# Side-chain swaps in a minibinder for a Cuscuta ubiquitin-like protease domain

The target was the ubiquitin-like protease family profile domain-containing protein from Cuscuta subgen. Cuscuta.

Target: MVEDGGYFHVQFGTSSAIPRPKRHSDDSITRRSRYIADLLGVALLGQITLIPYNSGDHWVLVAIDMEMGSIYYLDSIGAIPPDDLKIIVTQGVQIHHAAKFKDRLKVKWITVMCPKQKGSVECGYYVMKYMKDIVADVHILKNNFSAVQEYCEEDILAIREEGISYAATLMNKVL

Starting binder: MTIDELIELVIERADEKGLSPHEAFELGMAMFLAEPEPRKSTKEEGRAYHRYMENPSLETAKEFLRAKKRGR

The two are predicted to dock like this:
Amino acid sequence: MVEDGGYFHVQFGTSSAIPRPKRHSDDSITRRSRYIADLLGVALLGQITLIPYNSGDHWVLVAIDMEMGSIYYLDSIGAIPPDDLKIIVTQGVQIHHAAKFKDRLKVKWITVMCPKQKGSVECGYYVMKYMKDIVADVHILKNNFSAVQEYCEEDILAIREEGISYAATLMNKVL
Amino acid sequence: MTIDELIELVIERADEKGLSPHEAFELGMAMFLAEPEPRKSTKEEGRAYHRYMENPSLETAKEFLRAKKRGR
Repeated sequence: MVEDGGYFHVQFGTSSAIPRPKRHSDDSITRRSRYIADLLGVALLGQITLIPYNSGDHWVLVAIDMEMGSIYYLDSIGAIPPDDLKIIVTQGVQIHHAAKFKDRLKVKWITVMCPKQKGSVECGYYVMKYMKDIVADVHILKNNFSAVQEYCEEDILAIREEGISYAATLMNKVL
Repeated sequence: MTIDELIELVIERADEKGLSPHEAFELGMAMFLAEPEPRKSTKEEGRAYHRYMENPSLETAKEFLRAKKRGR
């Protein structure tokens, strides 16, 4: 269902990174920030990097625009970004930036007005739907998802069906 | 095949089939989409996600898959 990070305007931070060996002396936050930096390192110029993130028992989405220094936060329950997420991602962005430039990148966190879940269990489906919609039209990060406030049940069912098909494709690798 | 059986198969065969850490992790990320009913992510699953992020490896990917199975 979700394609690799080779789309013209978007790359997925989970599918194409080849991480370098981590320094075992780094603390947990630094290791996670270097993971983010590694994902950013494979983005083509101008590509938005999409990173699903688990904030404990809840999935959210981060979309990173390195060209503008904008970090978009999408949360189906409307919470503010968790402090650890902000530290990890901001530091990852700065690590990646420092590999090319001497200055410090001015970073802006932007909470996106995106469709919200009504129940308590759907966050993963919302993250997947956000990614699919952003891939289809990256400009929705800047226009409040074209004022869409809810996904209908059919939208969520379609994401579930696509996910089943994708899982079946991955299953062939282990058969 | 049930989701539990798929998780066990991935864990069992990952080395034999040459799955990369990312491939195994991506399977774990996709498993909730195959659930017949939506389920909330567990705190154990979240901890396993972060252990993978700290040290991407086949073993941390397998632990993420195990956490998904235990949350069922």

All structures and outcomes came from computing and comparing predicted interfaces, and none was measured.

## Round 1: Glu26→Leu/Phe64→Leu

Glu26, on the binder's second helix, hydrogen-bonded to target Tyr166, while binder Phe64 grazed target Trp59. Honestly, the mutant looked like a big step backward in the prediction, so the starting design remained the incumbent. Leu26 lay against target Phe12, and Leu64 made no lasting contact. Leucine's side chain cannot accept a hydrogen bond from tyrosine, which may have been the main cost.

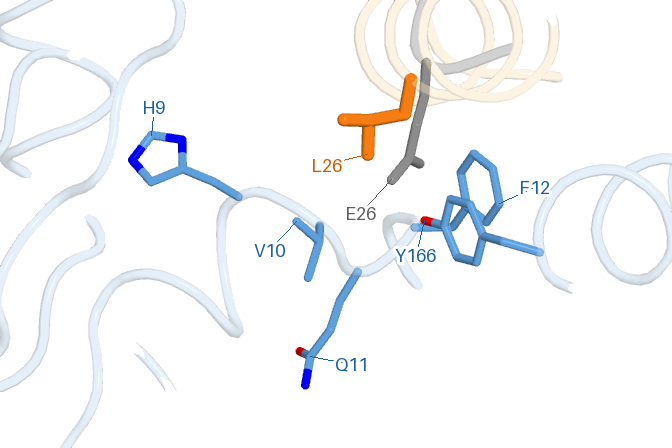
Glu26→Leu, with the old side chain gray, the new one orange and target residues, including Phe12 and Tyr166, blue. Here and below, any dashes link polar atoms that lie close in one sampled model; only those that persist from model to model count as bonds in the text.

## Round 2: Phe32→Ile/Tyr49→Phe

Binder Phe32 rested on target Gly124, Tyr125 and Met128. Tyr49, on the binder's third helix, hydrogen-bonded to the target's Pro52 backbone and touched its Tyr53, Asn54 and Trp59. From what the model said, the pair likely diminished binding greatly. The binder shifted, and both new residues met only target Trp59. Losing either the ring at 32 or the hydroxyl at 49 could have unseated it.

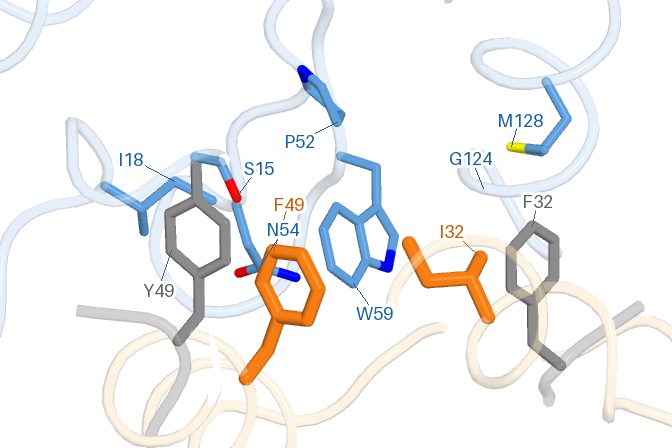
Phe32→Ile/Tyr49→Phe with target Pro52, Trp59 and Met128.

## Round 3: Leu6→Lys/Glu23→Arg/Glu37→Met/Tyr49→Asp

Binder Leu6 touched target Met171, Glu23 paired with target Lys173, Glu37 brushed target Arg160, and Tyr49 held the target's Pro52 backbone. Here the swaps sharply lowered predicted binding. Lys6 reached target Met171 and Leu175, and Met37 stayed peripheral. The likelier problems were Arg23, which put a positive charge beside target Lys173, and Asp49, which lost the backbone hydrogen bond.

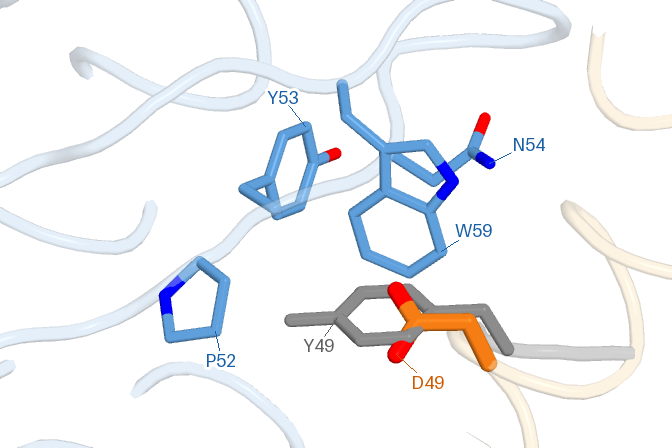
Tyr49→Asp with target Pro52, Tyr53, Asn54 and Trp59.

## Round 4: Glu35→Ser/Met53→Leu

Glu35, in the binder's central loop, made a backbone hydrogen bond to target Arg160. Met53, on its third helix, lay against target Arg32, Tyr35, Ile36 and Tyr53. This mutant looked like an improvement in the model and became the incumbent. The Ser35 backbone bonded to target Tyr125, Leu53 kept target Arg32 and Tyr35, and the second helix gained contacts with target Ala167 and Met171. Leucine, shorter and less flexible, may have seated the binder better, though neither swap was tested alone.

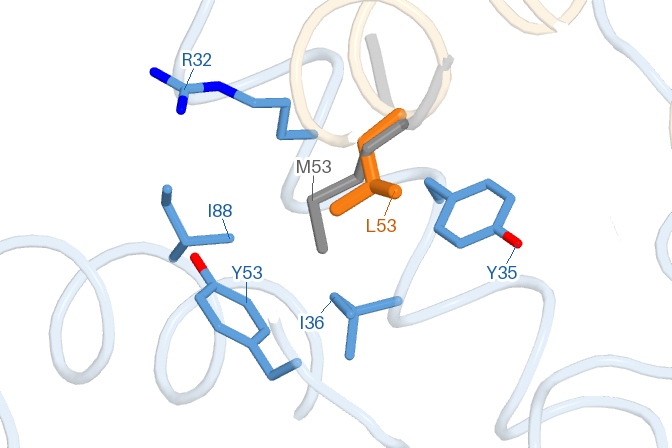
Met53→Leu with target Arg32, Tyr35, Ile36 and Tyr53.

## Round 5: His22→Lys/Glu37→Ala/Tyr49→Phe/Leu53→Met

Binder His22 and Glu37 only skimmed the target, whereas Tyr49 bonded to target Pro52 and Leu53 leaned on target Arg32 and Tyr35. By the model's account, these swaps likely weakened binding severely. No reliable pose emerged, so contacts could not explain the result, although the missing Tyr49 hydroxyl was again a suspect.

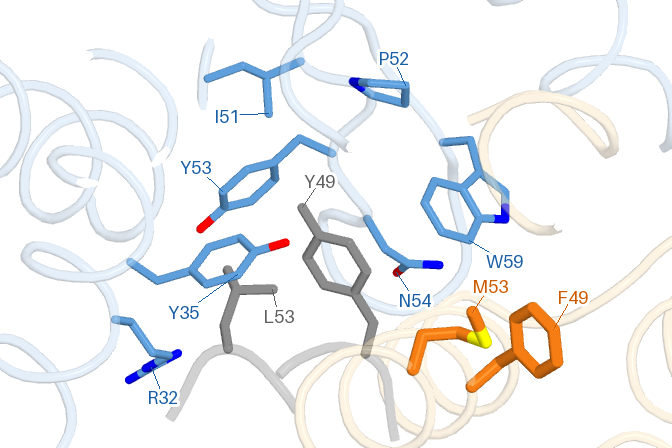
Tyr49→Phe/Leu53→Met laid onto the earlier pose, with target Arg32, Tyr35, Pro52 and Trp59.

## Round 6: Pro38→Ile/Lys43→Asn

Pro38, in the binder's loop, sat against target Val121, Tyr125 and Arg160, and binder Lys43 formed a salt bridge with target Asp57. Here predicted binding fell far below the incumbent's, and the binder could not be placed with confidence. Removing the proline may have loosened the loop, and neutral asparagine could not replace the charge pair.

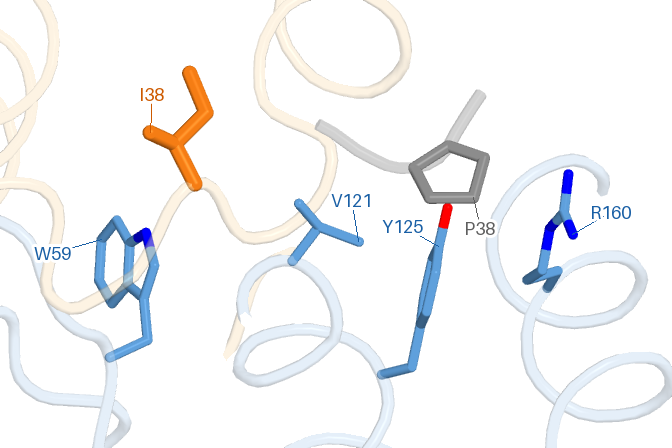
Pro38→Ile laid onto the earlier pose, with target Val121, Tyr125 and Arg160.

## Round 7: Lys17→Arg/Ser35→Asp/Ser41→Tyr/Lys43→Gln

Binder Lys17 touched target Val174, Ser35 bonded to target Tyr125, and Ser41 and Lys43 both met target Asp57. Frankly, the modelled mutant looked like a major setback. Its pose was uncertain, leaving only guesses: tyrosine may have crowded target Asp57 just as that residue lost its positive partner.

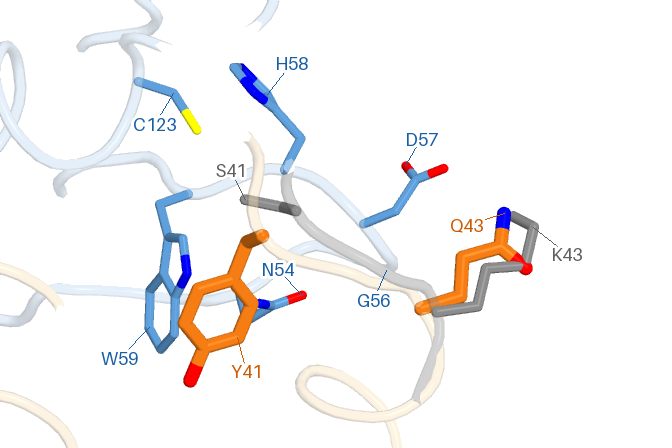
Ser41→Tyr/Lys43→Gln laid onto the earlier pose, with target Asn54 and Asp57.

## Round 8: Pro36→Ser/Lys43→Gln

Binder Pro36 touched target Ile164 and bonded through its backbone to target Arg160, while Lys43 paired with target Asp57. From what the model said, the swaps likely cut binding substantially. Ser36 kept the hydrogen bond but lost the packing, and Gln43 merely brushed target Gly56 and Asp57. Binder Phe32 and Leu33 also left target Trp59. A looser loop and the broken salt bridge plausibly both contributed.

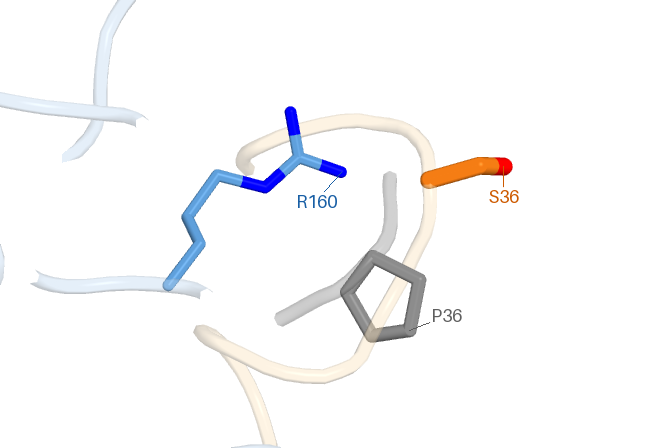
Pro36→Ser with target Arg160, the old binder laid onto the new pose.

## Round 9: Arg13→Glu/Phe25→Val/Lys43→Asp/Glu54→Ser

Binder Arg13 and Phe25 made only glancing contacts, but Lys43 and Glu54 formed salt bridges with target Asp57 and Arg31, respectively. Here the swaps lowered predicted binding steeply and left no dependable pose. Neither bridge could survive these substitutions, and Asp43 may have repelled target Asp57.

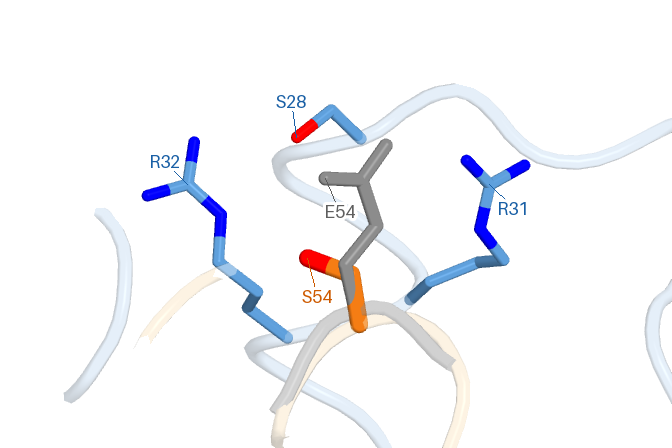
Glu54→Ser laid onto the earlier pose, with target Ser28, Arg31 and Arg32.

## Round 10: Arg13→Phe/Glu26→Leu

Binder Arg13 grazed target Leu175, while Glu26 bonded to target Tyr166 and touched target Leu170. In the prediction, this mutant looked like a long step backward. Phe13 found target Met171 and Leu175, but Leu26 only skimmed target Thr14. As in round 1, losing the Tyr166 hydrogen bond seemed the likeliest cause.

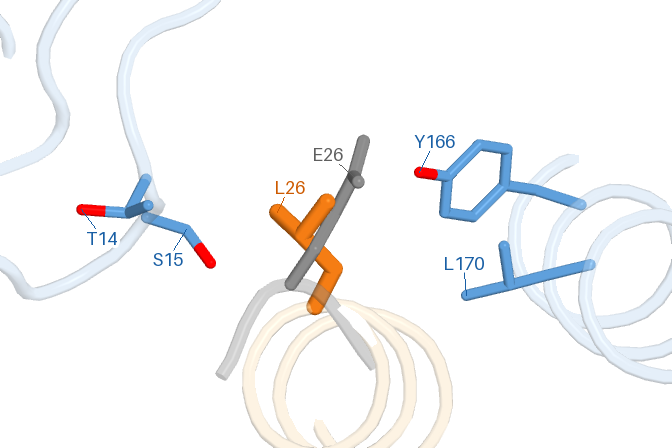
Glu26→Leu with target Thr14, Tyr166 and Leu170.

## Round 11: Phe32→Tyr/Glu37→Asp/Ser41→Ala/Leu53→Met

Binder Phe32 lay on target Trp59, Ser41 on target Asp57 and Leu53 on target Arg32 and Tyr35, with Glu37 at the fringe. The model suggested that these swaps greatly diminished binding. Each was chemically modest, yet together they gave no trustworthy pose from which to identify a cause.

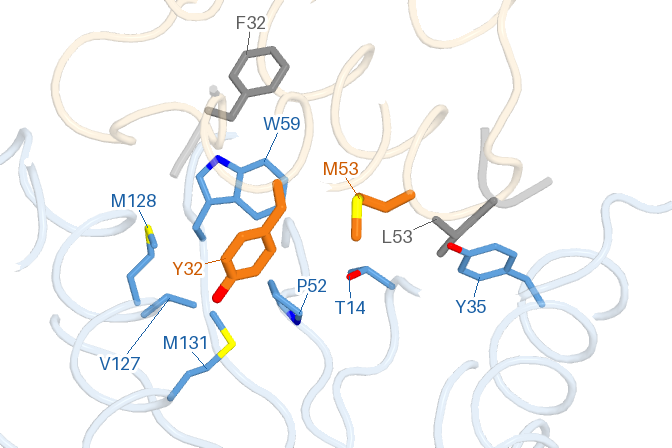
Phe32→Tyr/Leu53→Met laid onto the earlier pose, with target Tyr35, Trp59 and Met128.

## Round 12: Lys40→Val/Leu53→Met

Binder Lys40 brushed target Ser120 and Val121, and Leu53 rested on target Arg32 and Tyr35. Here computed binding dropped heavily. Val40 stayed marginal, while the binder shifted and Met53 moved to target Thr14 and Ser16. Methionine had occupied the original site in the starting design, so valine's branching may have helped displace it by straining the loop.

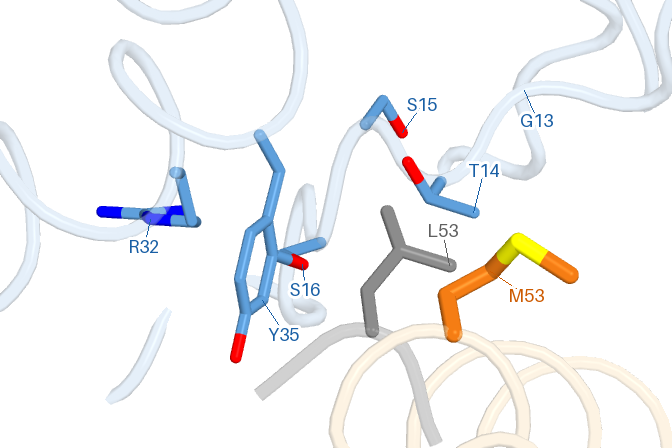
Leu53→Met with target Thr14, Ser16, Arg32 and Tyr35.

## Round 13: Met29→Tyr/Pro36→Asp

Binder Met29 nestled against target Pro52 and Trp59, and Pro36 met target Arg160 and Ile164. Honestly, the predicted complex looked much worse than the incumbent's. Tyr29 traded target Pro52 for Met128, and Asp36 kept only the backbone bond to target Arg160, with no salt bridge. A rigid ring may have fitted less well than methionine, and losing the proline may have added to the cost.

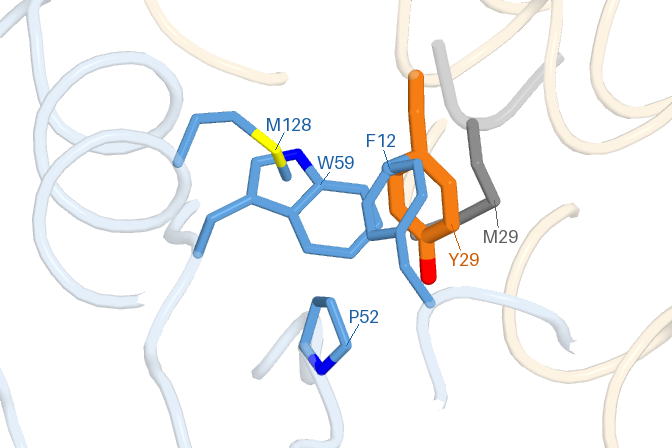
Met29→Tyr with target Pro52, Trp59 and Met128.

## Round 14: His22→Gln/Ala30→Ile/Met31→Phe/Lys40→Arg

On the binder's second helix, His22 skimmed target Thr14 to Ser16, Ala30 touched target Tyr166 and Ala167, and Met31 met target Met171. Binder Lys40 grazed target Ser120 and Val121. From what the model said, the swaps likely enhanced binding, and this design became the incumbent.

Gln22 lay against target Thr14 and hydrogen-bonded to target Tyr35, while Arg40 bonded to target Ser120. Ile30 additionally reached target Gly163, and Phe31 settled on target Ala167. Those small target residues probably left room for larger hydrophobic side chains, although the credit could not be divided among the swaps.

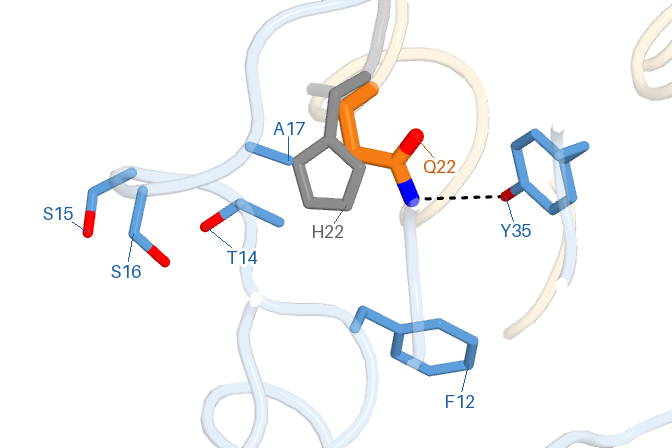
His22→Gln with target Thr14 and Tyr35.

## Round 15: Leu9→Tyr/Pro36→Leu

Binder Leu9 lightly touched target Met171 and Leu175, and the Pro36 backbone bonded to target Arg160. Here predicted binding fell far below that of the new incumbent. There was no convincing pose to inspect, but the result fitted the idea that Pro36 helped shape the loop.

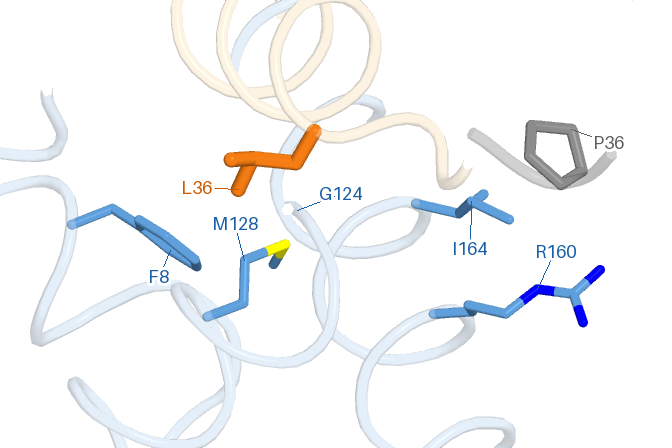
Pro36→Leu laid onto the earlier pose, with target Arg160 and Ile164.

## Round 16: Leu33→Asp/Leu53→Met

Binder Leu33 sat among target Pro52, Trp59, Gly124, Val127 and Met128, with a backbone bond to target Tyr125. Leu53 touched target Arg32 and Tyr35. The modelled mutant looked like a large step backward. Asp33 touched only target Tyr125 and Met128, while Met53 regained its starting contacts. Placing a charge in this hydrophobic pocket was probably costly, though methionine may have contributed.

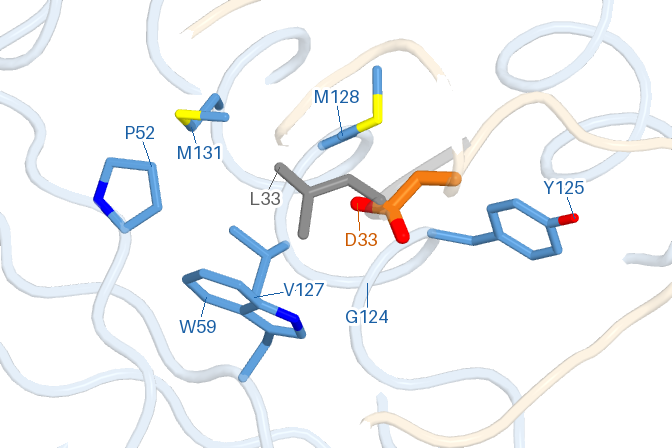
Leu33→Asp with target Pro52, Trp59, Tyr125 and Met128.

## What this target wants from a binder

The best design came from round 14. It carried His22→Gln/Ala30→Ile/Met31→Phe/Glu35→Ser/Lys40→Arg/Met53→Leu and was predicted to bind far better than the start, with a confidently modelled interface.

Final binder: MTIDELIELVIERADEKGLSPQEAFELGMIFFLASPEPRRSTKEEGRAYHRYLENPSLETAKEFLRAKKRGR

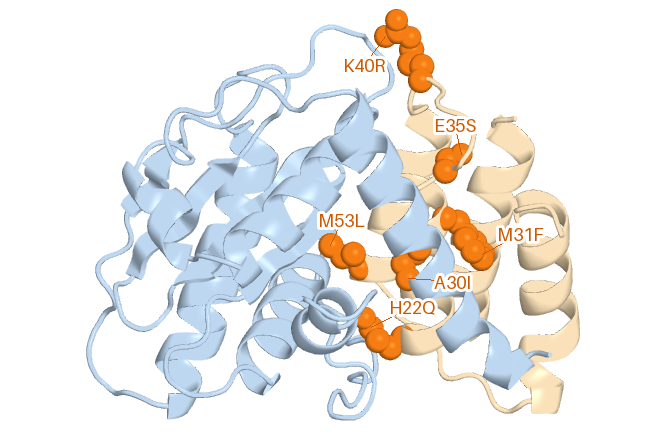
The final complex, with the target pale blue, the binder pale orange and side chains that differ from the start as orange spheres.

The predictions favored a hydrophobic face on the binder's second helix: Met29, Phe32 and Leu33 around target Trp59, and bulky Ile30 and Phe31 over target Gly163 and Ala167. On the third helix, they favored designs with Leu53 against target Arg32 and Tyr35.

Around that core, they favored specific polar partners: Glu26 for target Tyr166, the Tyr49 hydroxyl for the target's Pro52 backbone, Gln22 for target Tyr35 and Arg40 for target Ser120. Charges were complementary, with Glu23 by target Lys173, Lys43 by target Asp57 and Glu54 by target Arg31 and Arg32. The preferred binder loop held Ser35, Pro36 and Pro38 against target Tyr125 and Arg160.

The predictions disfavored designs that removed the hydrogen-bonding groups at binder positions 26 or 49, replaced Pro36 or Pro38, broke or reversed charge pairs, or put a charge at 33. Because every round combined swaps, each of these single-position preferences remained an inference.